The target is ClpS, the ATP-dependent Clp protease adapter protein from Rhizobium.

Target sequence: MSENTTVKPTTKAKPKLERPKLYKVILLNDDYTPREFVTIVLKSVFRMSAEAGHRVMMTAHRMGLAVVVVCAKDIAETKAKEAVDLAKEAGFPLMFITEPEE

Starting binder sequence: FREMGKLEGEGENEEERYLEVTIMTRAMLKLVRKNGYSEETAEEFIEDFREYFPNARSTELIEEAVREFLEEQ

This is the structural model for those sequences.
Amino acid sequence: MSENTTVKPTTKAKPKLERPKLYKVILLNDDYTPREFVTIVLKSVFRMSAEAGHRVMMTAHRMGLAVVVVCAKDIAETKAKEAVDLAKEAGFPLMFITEPEE
Amino acid sequence: FREMGKLEGEGENEEERYLEVTIMTRAMLKLVRKNGYSEETAEEFIEDFREYFPNARSTELIEEAVREFLEEQ
């Protein structure tokens, strides 16, 4: 029985796809930003329906914070910055933060 | 969050409410310019404001802010 000759595979094993780490965008309540502005930011920047934006806004208002969206880190940071920049331009202290979903 | 046009501890102020519509619209338009949003996205943002503030005075203020924005091209 001749020895088998096995070419050493140079192909990598099935790549271990790193699952992208997802991040929450979190809306924080404050006492100075108009509710109407918050809802419009959620609709415009985060593409929520008016109804969904109203619900998220009211959650943050009542509970102190609300999760807006869970998405890739780069997208979460970009959208949070856009929303915060809009608020700064309008003169409101509205804050969105990002947090890993672990 | 507070209701628009309601200042701390006071009743509603109609003039302050319309001032806030103007401030918000201008902020939105400045963000559009700063970030280079597509025309389609900018139009969606403006329509969001029209839908949310549908009364005649707010519509006038939004349209005035839009005209001002377009004149800067």
């Amino acid at each position: 029985m001749s020895e088998n000759t096995t070419v050493k595979p140079t192909t990598k094993a099935k790549p271990k796809l790193e699952r992208p780490k997802l991040y929450k965008v979190i809306l924080l309540n404050d006492d100075y930003t108009p509710r109407e502005f918050v809802t419009i930011v959620l609709k415009s920047v985060f593409r929520m329906s008016a109804e969904a934006g109203h619900r998220v806004m009211m959650t943050a208002h009542r509970m102190g914070l609300a999760v807006v969206v869970v998405c890739a880190k780069d997208i979460a940071e970009t959208k949070a910055k856009e929303a915060v920049d809009l608020a700064k331009e309008a003169g409101f202290p509205l804050m969105f933060i990002t947090e890993p979903e672990e | 969050f507070r209701e628009m046009g309601k200042l701390e501890g006071e009743g509603e102020n109609e003039e302050e409410r319309y001032l806030e519509v103007t401030i918000m619209t201008r902020a939105m338009l400045k963000l559009v310019r700063k970030n280079g949003y597509s025309e389609e996205t900018a139009e969606e943002f403006i329509e969001d404001f029209r839908e949310y503030f549908p009364n005649a005075r707010s519509t006038e203020l939004i349209e005035e802010a839009v005209r001002e924005f377009l004149e800067e091209q």

All structures and binding effects here are model predictions, and experiments might show otherwise.

What is your best estimate: do F1H and L31R together strengthen, weaken or preserve binding? They weaken it greatly, by this estimate, and the variant cannot be placed reliably on the target. In the parent sequence, F1 in the binder's opening loop nestles among target residues including L27, V38, M57 and L94, while L31 in its first helix rests on target L86. Both mutations put polar groups against greasy surfaces, a likely cost, though we cannot divide the blame.

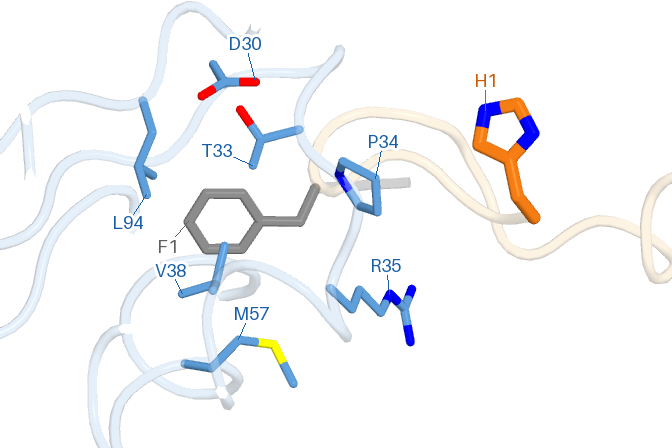
F1H laid onto the parent's pose, with the old side chain gray, the new one orange and target residues, including V38, M57 and L94, blue. Throughout, dashed lines are the polar contacts of just the one model drawn; the text counts only contacts that most of the models share.

Is the F45L, Y52H variant a weaker or stronger partner? Weaker, the prediction suggests. Both positions lie in the binder's second helix. L45 still meets target S44, but where Y52 covered target E36, T39 and I40, H52 reaches only E36. Binder E44 also loses its salt bridge to target R47. Reduced coverage may be the cause, though neither mutation is tested alone.

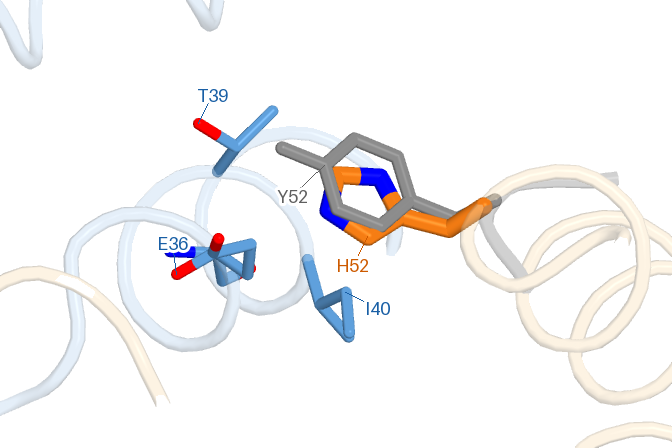
Y52H with target E36, T39 and I40.

Is the R17Y variant a stronger binder? Yes, it is predicted to be stronger, and it becomes the parent sequence. R17, in the first helix, only grazes target E36, and the tyrosine makes no lasting contact. Binder L31 gains a contact with target D85, but the salt bridges from binder K30 and K34 to target E89 and D85 disappear. These contacts do not explain the gain.

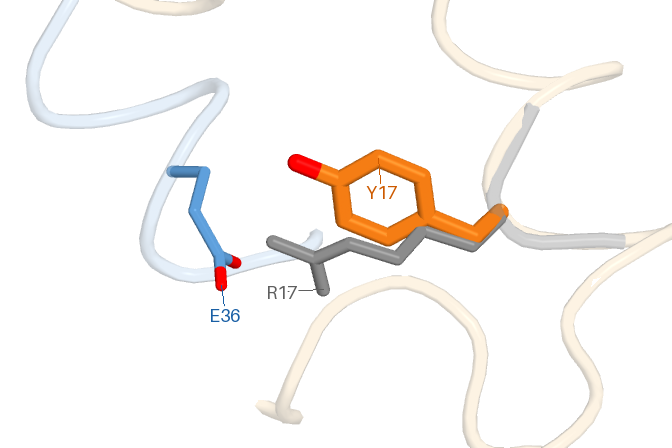
R17Y with target E36.

Should E51N be avoided? Yes, predicted binding drops, so we keep the parent sequence. E51, in the second helix, forms a salt bridge with target K43. Neutral, shorter asparagine holds on to nothing, which suggests that the charge pair is useful.

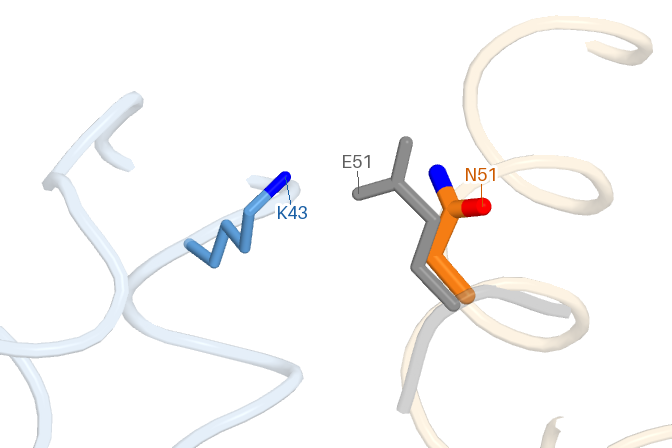
E51N with target K43.

Would you expect F53I to strengthen, weaken or preserve binding? It weakens it sharply, by this estimate. F53, in the loop after the second helix, lies against target I40, which isoleucine scarcely reaches. Both side chains are hydrophobic, so the ring's reach and flat shape probably matter.

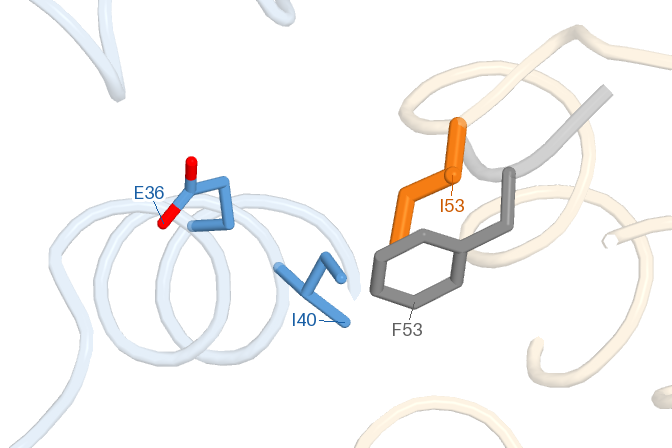
F53I with target E36 and I40.

Does combining F1E with I23E make a weaker or stronger partner? Far weaker, the prediction suggests, with no dependable bound arrangement. One glutamate replaces the ring in the target's largely hydrophobic pocket, and the other replaces a first-helix isoleucine resting on target A90. Burying charge is costly, and target D30 and E89 are acidic neighbours, so either mutation could be responsible.

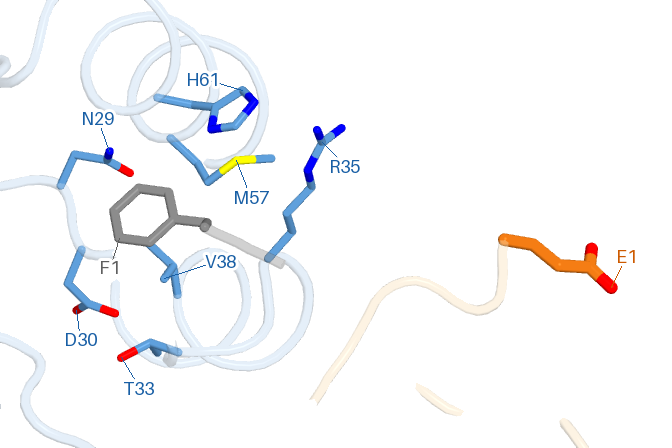
F1E laid onto the parent's pose, with target D30, V38, M57 and H61.

Is the F53N variant a stronger binder? No, it is predicted to be much weaker, and its position on the target becomes uncertain. Small, polar asparagine is a poor substitute for a ring lying on target I40. Together with the isoleucine result, this suggests that position 53 needs a broad nonpolar face.

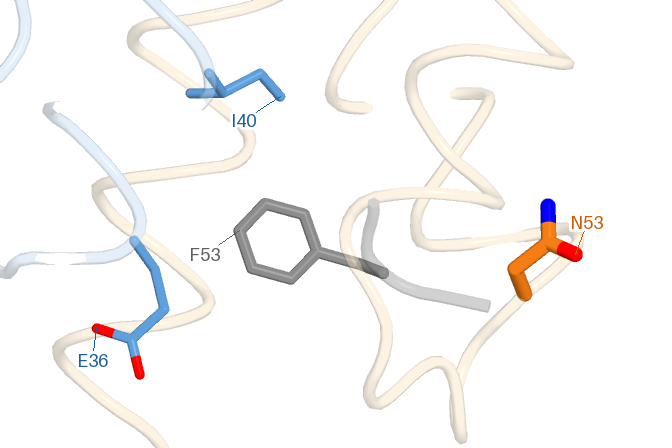
F53N laid onto the parent's pose, with target E36 and I40.

Should Y37N be avoided? Yes, computed binding drops steeply. Binder Y37, in the loop between the first two helices, leans on target E82 and hydrogen-bonds to it, whereas asparagine makes no stable contact. The backbone of binder M4 also loses its hydrogen bond to target E36. In this parent sequence, the tyrosine may help secure one edge of the interface.

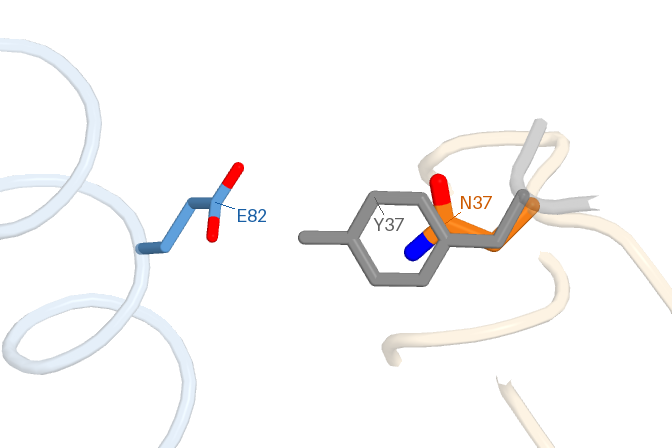
Y37N with target E82.

What is your estimate for D48V: does it strengthen, weaken or preserve binding? It preserves it, by this estimate, and the parent sequence stays. D48, in the second helix, forms salt bridges with target K43 and R47 and a hydrogen bond with S44. Valine gives these up but fits against target I40, K43 and S44, so nonpolar contact may offset the lost polar bonds.

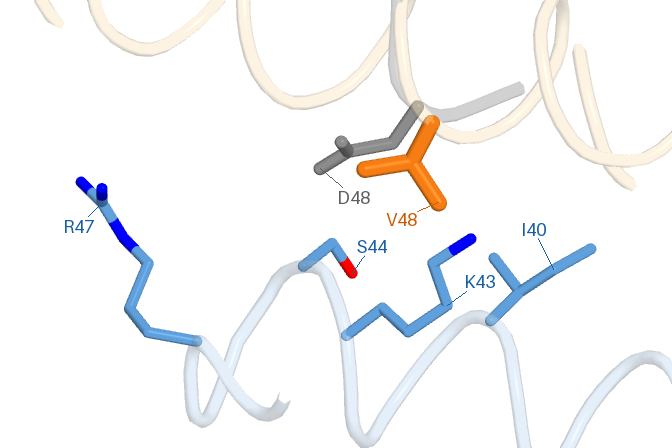
D48V with target I40, K43, S44 and R47.

Is the A27V variant a weaker or stronger partner? Much weaker, it appears from the model. Binder A27, in the first helix, sits against target E89 and A90. Valine touches L86 as well, but binder L31, D48 and Y52 each lose a contact. The branched side chain probably wedges the surfaces apart, so touching more residues locally need not help.

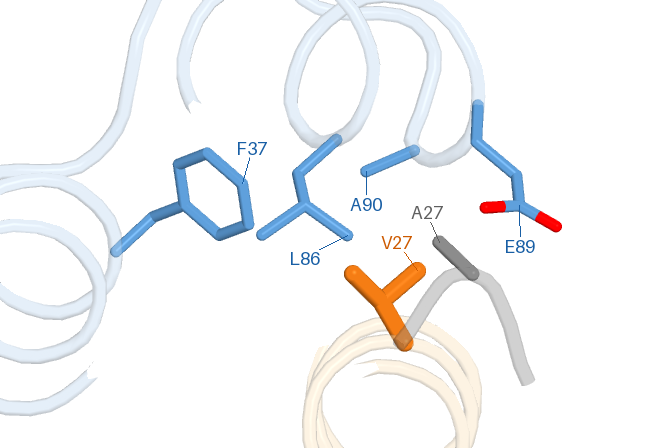
A27V with target F37, L86, E89 and A90.

Is the L31E variant a stronger binder? No, it is predicted to be weaker. Glutamate lies against target D85 and L86 as leucine did, but brings a negative charge close to D85. That repulsion plausibly outweighs the return of the salt bridges from binder K30 and K34.

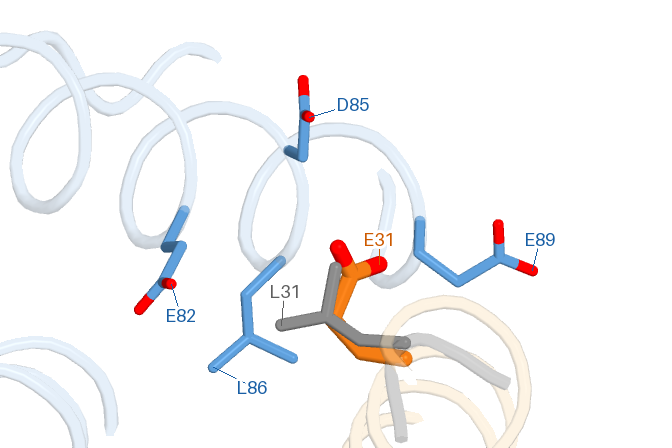
L31E with target E82, D85, L86 and E89.

Should I23R be avoided? No, it boosts predicted binding greatly, and this step gives us a new parent sequence. Arginine keeps the isoleucine's contact with target A90 and adds a hydrogen bond to the backbone of E89. Its long stem and polar tip seem well suited to this end of a target helix. Elsewhere a few contacts fade, while binder E3 gains a salt bridge to target R35 and binder E20 settles against target F92.

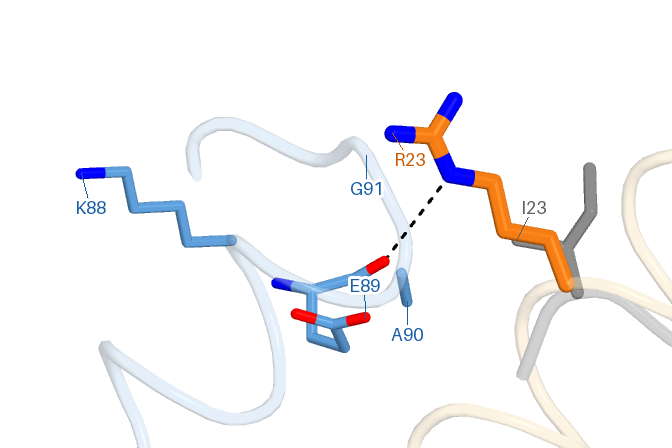
I23R with target K88, E89, A90 and G91.

Do you expect A27L to strengthen, weaken or preserve binding? It weakens it severely, by this estimate, leaving no trustworthy model of the complex. Leucine is larger still than valine, and the space that alanine occupies against target E89 and A90 probably cannot hold it.

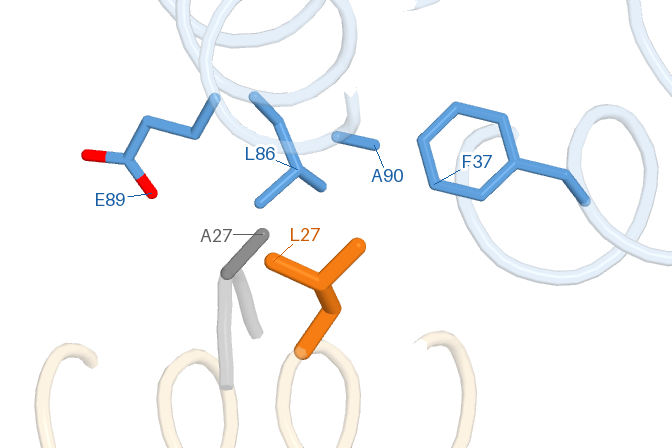
A27L with target F37, L86, E89 and A90.

Is the F1V variant a weaker or stronger partner? Far weaker, the prediction suggests. Valine keeps the backbone hydrogen bonds to target N29, D30 and H61, but no longer reaches L27, L28, V38, A60 or L94. Binder E3 and R23 also lose their bonds to target R35 and E89. This step changes position 1 alone, and it suggests that the backbone bonds are not enough without a side chain that fills the pocket.

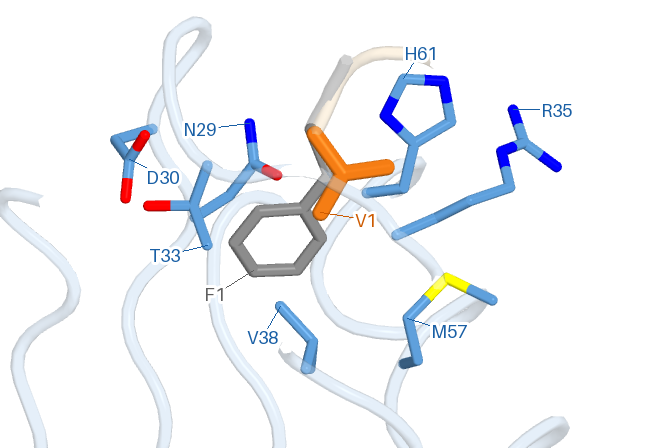
F1V with target N29, D30, V38, M57 and H61.

Do L7D and L31Y together make a stronger binder? Yes, a stronger one is predicted, and both are carried forward. Position 7, in the opening loop, makes no sustained target contact as either residue. Y31 keeps the leucine's contacts with target E82 and L86, reaches target V45 and hydrogen-bonds to E82, while binder N35 loses its own bond there. An uncharged ring with a hydroxyl plausibly suits this partly greasy, partly acidic patch, but no variant separates the two mutations.

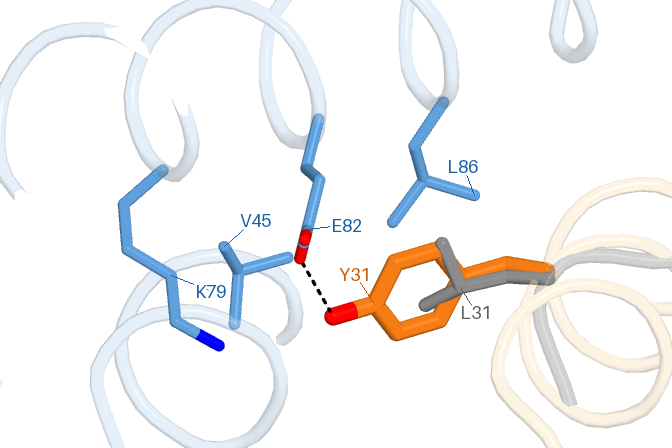
L31Y with target V45, K79, E82 and L86.

Should Y52F be avoided? Not necessarily; it is predicted to be neutral, and we stay with Y52. Phenylalanine covers target E36, T39 and I40 just as tyrosine does. The hydroxyl therefore seems dispensable, with the six-membered ring providing the coverage that histidine lacked.

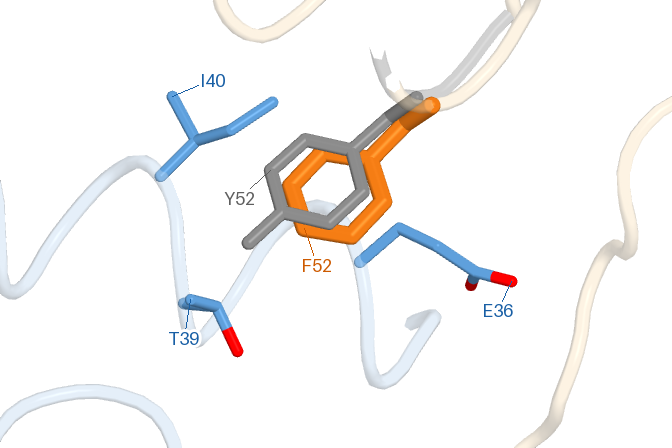
Y52F with target E36, T39 and I40.

What would you estimate for A27S: is binding strengthened, weakened or preserved? Preserved, by this estimate, so alanine remains. Serine keeps the contacts with target E89 and A90 and adds a hydrogen bond to the backbone of L86, while binder R2 and Y52 each lose a contact. Set beside valine and leucine, this suggests that small size matters more here than polarity.

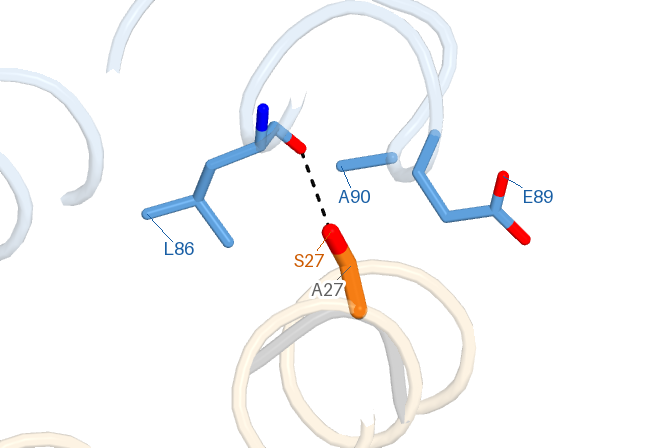
A27S with target L86, E89 and A90.

Is the R2S, M28Y variant a weaker or stronger partner? Much weaker, it appears from the model. In the opening loop, S2 keeps the hydrogen bonds to the backbone of target Y32, T33 and R35, but loses the arginine's contact with P34. In the first helix, Y28 touches target S44 and L86 as methionine did, while the salt bridge from binder E44 to target R47 disappears. Lost coverage of P34 or crowding by the rigid ring could each contribute.

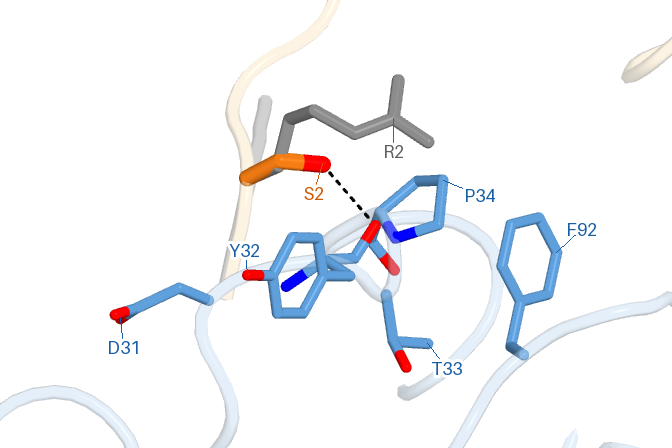
R2S with target D31, Y32, T33, P34 and F92.

Is the Y37H variant a stronger binder? No, it is predicted to bind about as well, and the parent sequence stands. Binder Y37 now only brushes target K79, and histidine makes no persistent contact. Why is this milder than Y37N? Perhaps Y31 has taken over the bond to target E82, or perhaps any ring serves this loop better than asparagine does.

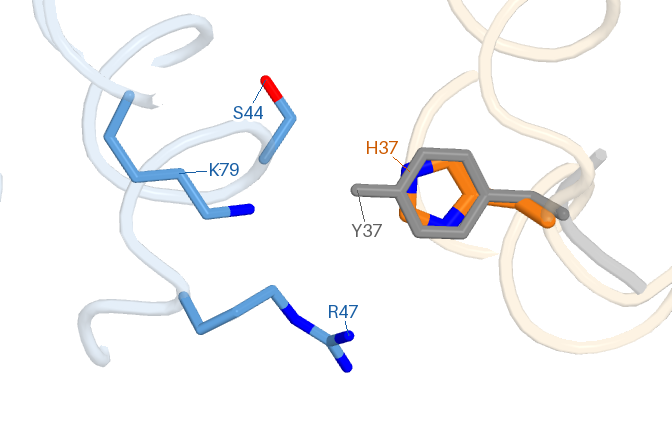
Y37H with target S44, R47 and K79.

The best design overall carries L7D, R17Y, I23R and L31Y. It is predicted to bind far better than the starting sequence, with a confidently modelled interface.

Final binder sequence: FREMGKDEGEGENEEEYYLEVTRMTRAMLKYVRKNGYSEETAEEFIEDFREYFPNARSTELIEEAVREFLEEQ

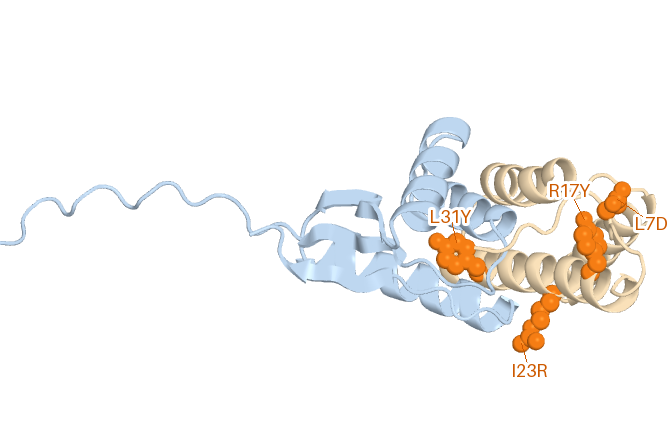
The final complex, with the target pale blue, the binder pale orange and the side chains that differ from the start as orange spheres.

So what does ClpS want from a binder? The predictions favor phenylalanine at the N-terminus, filling the pocket lined by target L27, V38, M57 and L94 while its backbone bonds to N29, D30 and H61. Valine there is strongly disfavored. Binder R2 continues the backbone pairing and covers target P34, though its own contribution is not isolated.

Along the first helix, they favor arginine at 23, reaching the backbone of target E89, and a small residue, alanine or serine, at 27. Tyrosine at 31, paired with aspartate at 7, suits the patch around target E82 and L86. Tyrosine at 17 is favored for reasons the contacts do not reveal.

In and just beyond the second helix, they favor glutamate at 51 for target K43, tyrosine or phenylalanine at 52, and phenylalanine at 53, with the rings covering the surface around target E36 and I40. Position 48 accepts aspartate or valine. The predictions argue against bulk at 27, negative charge at 31, asparagine at 37, and giving up the phenylalanine at 1 or 53.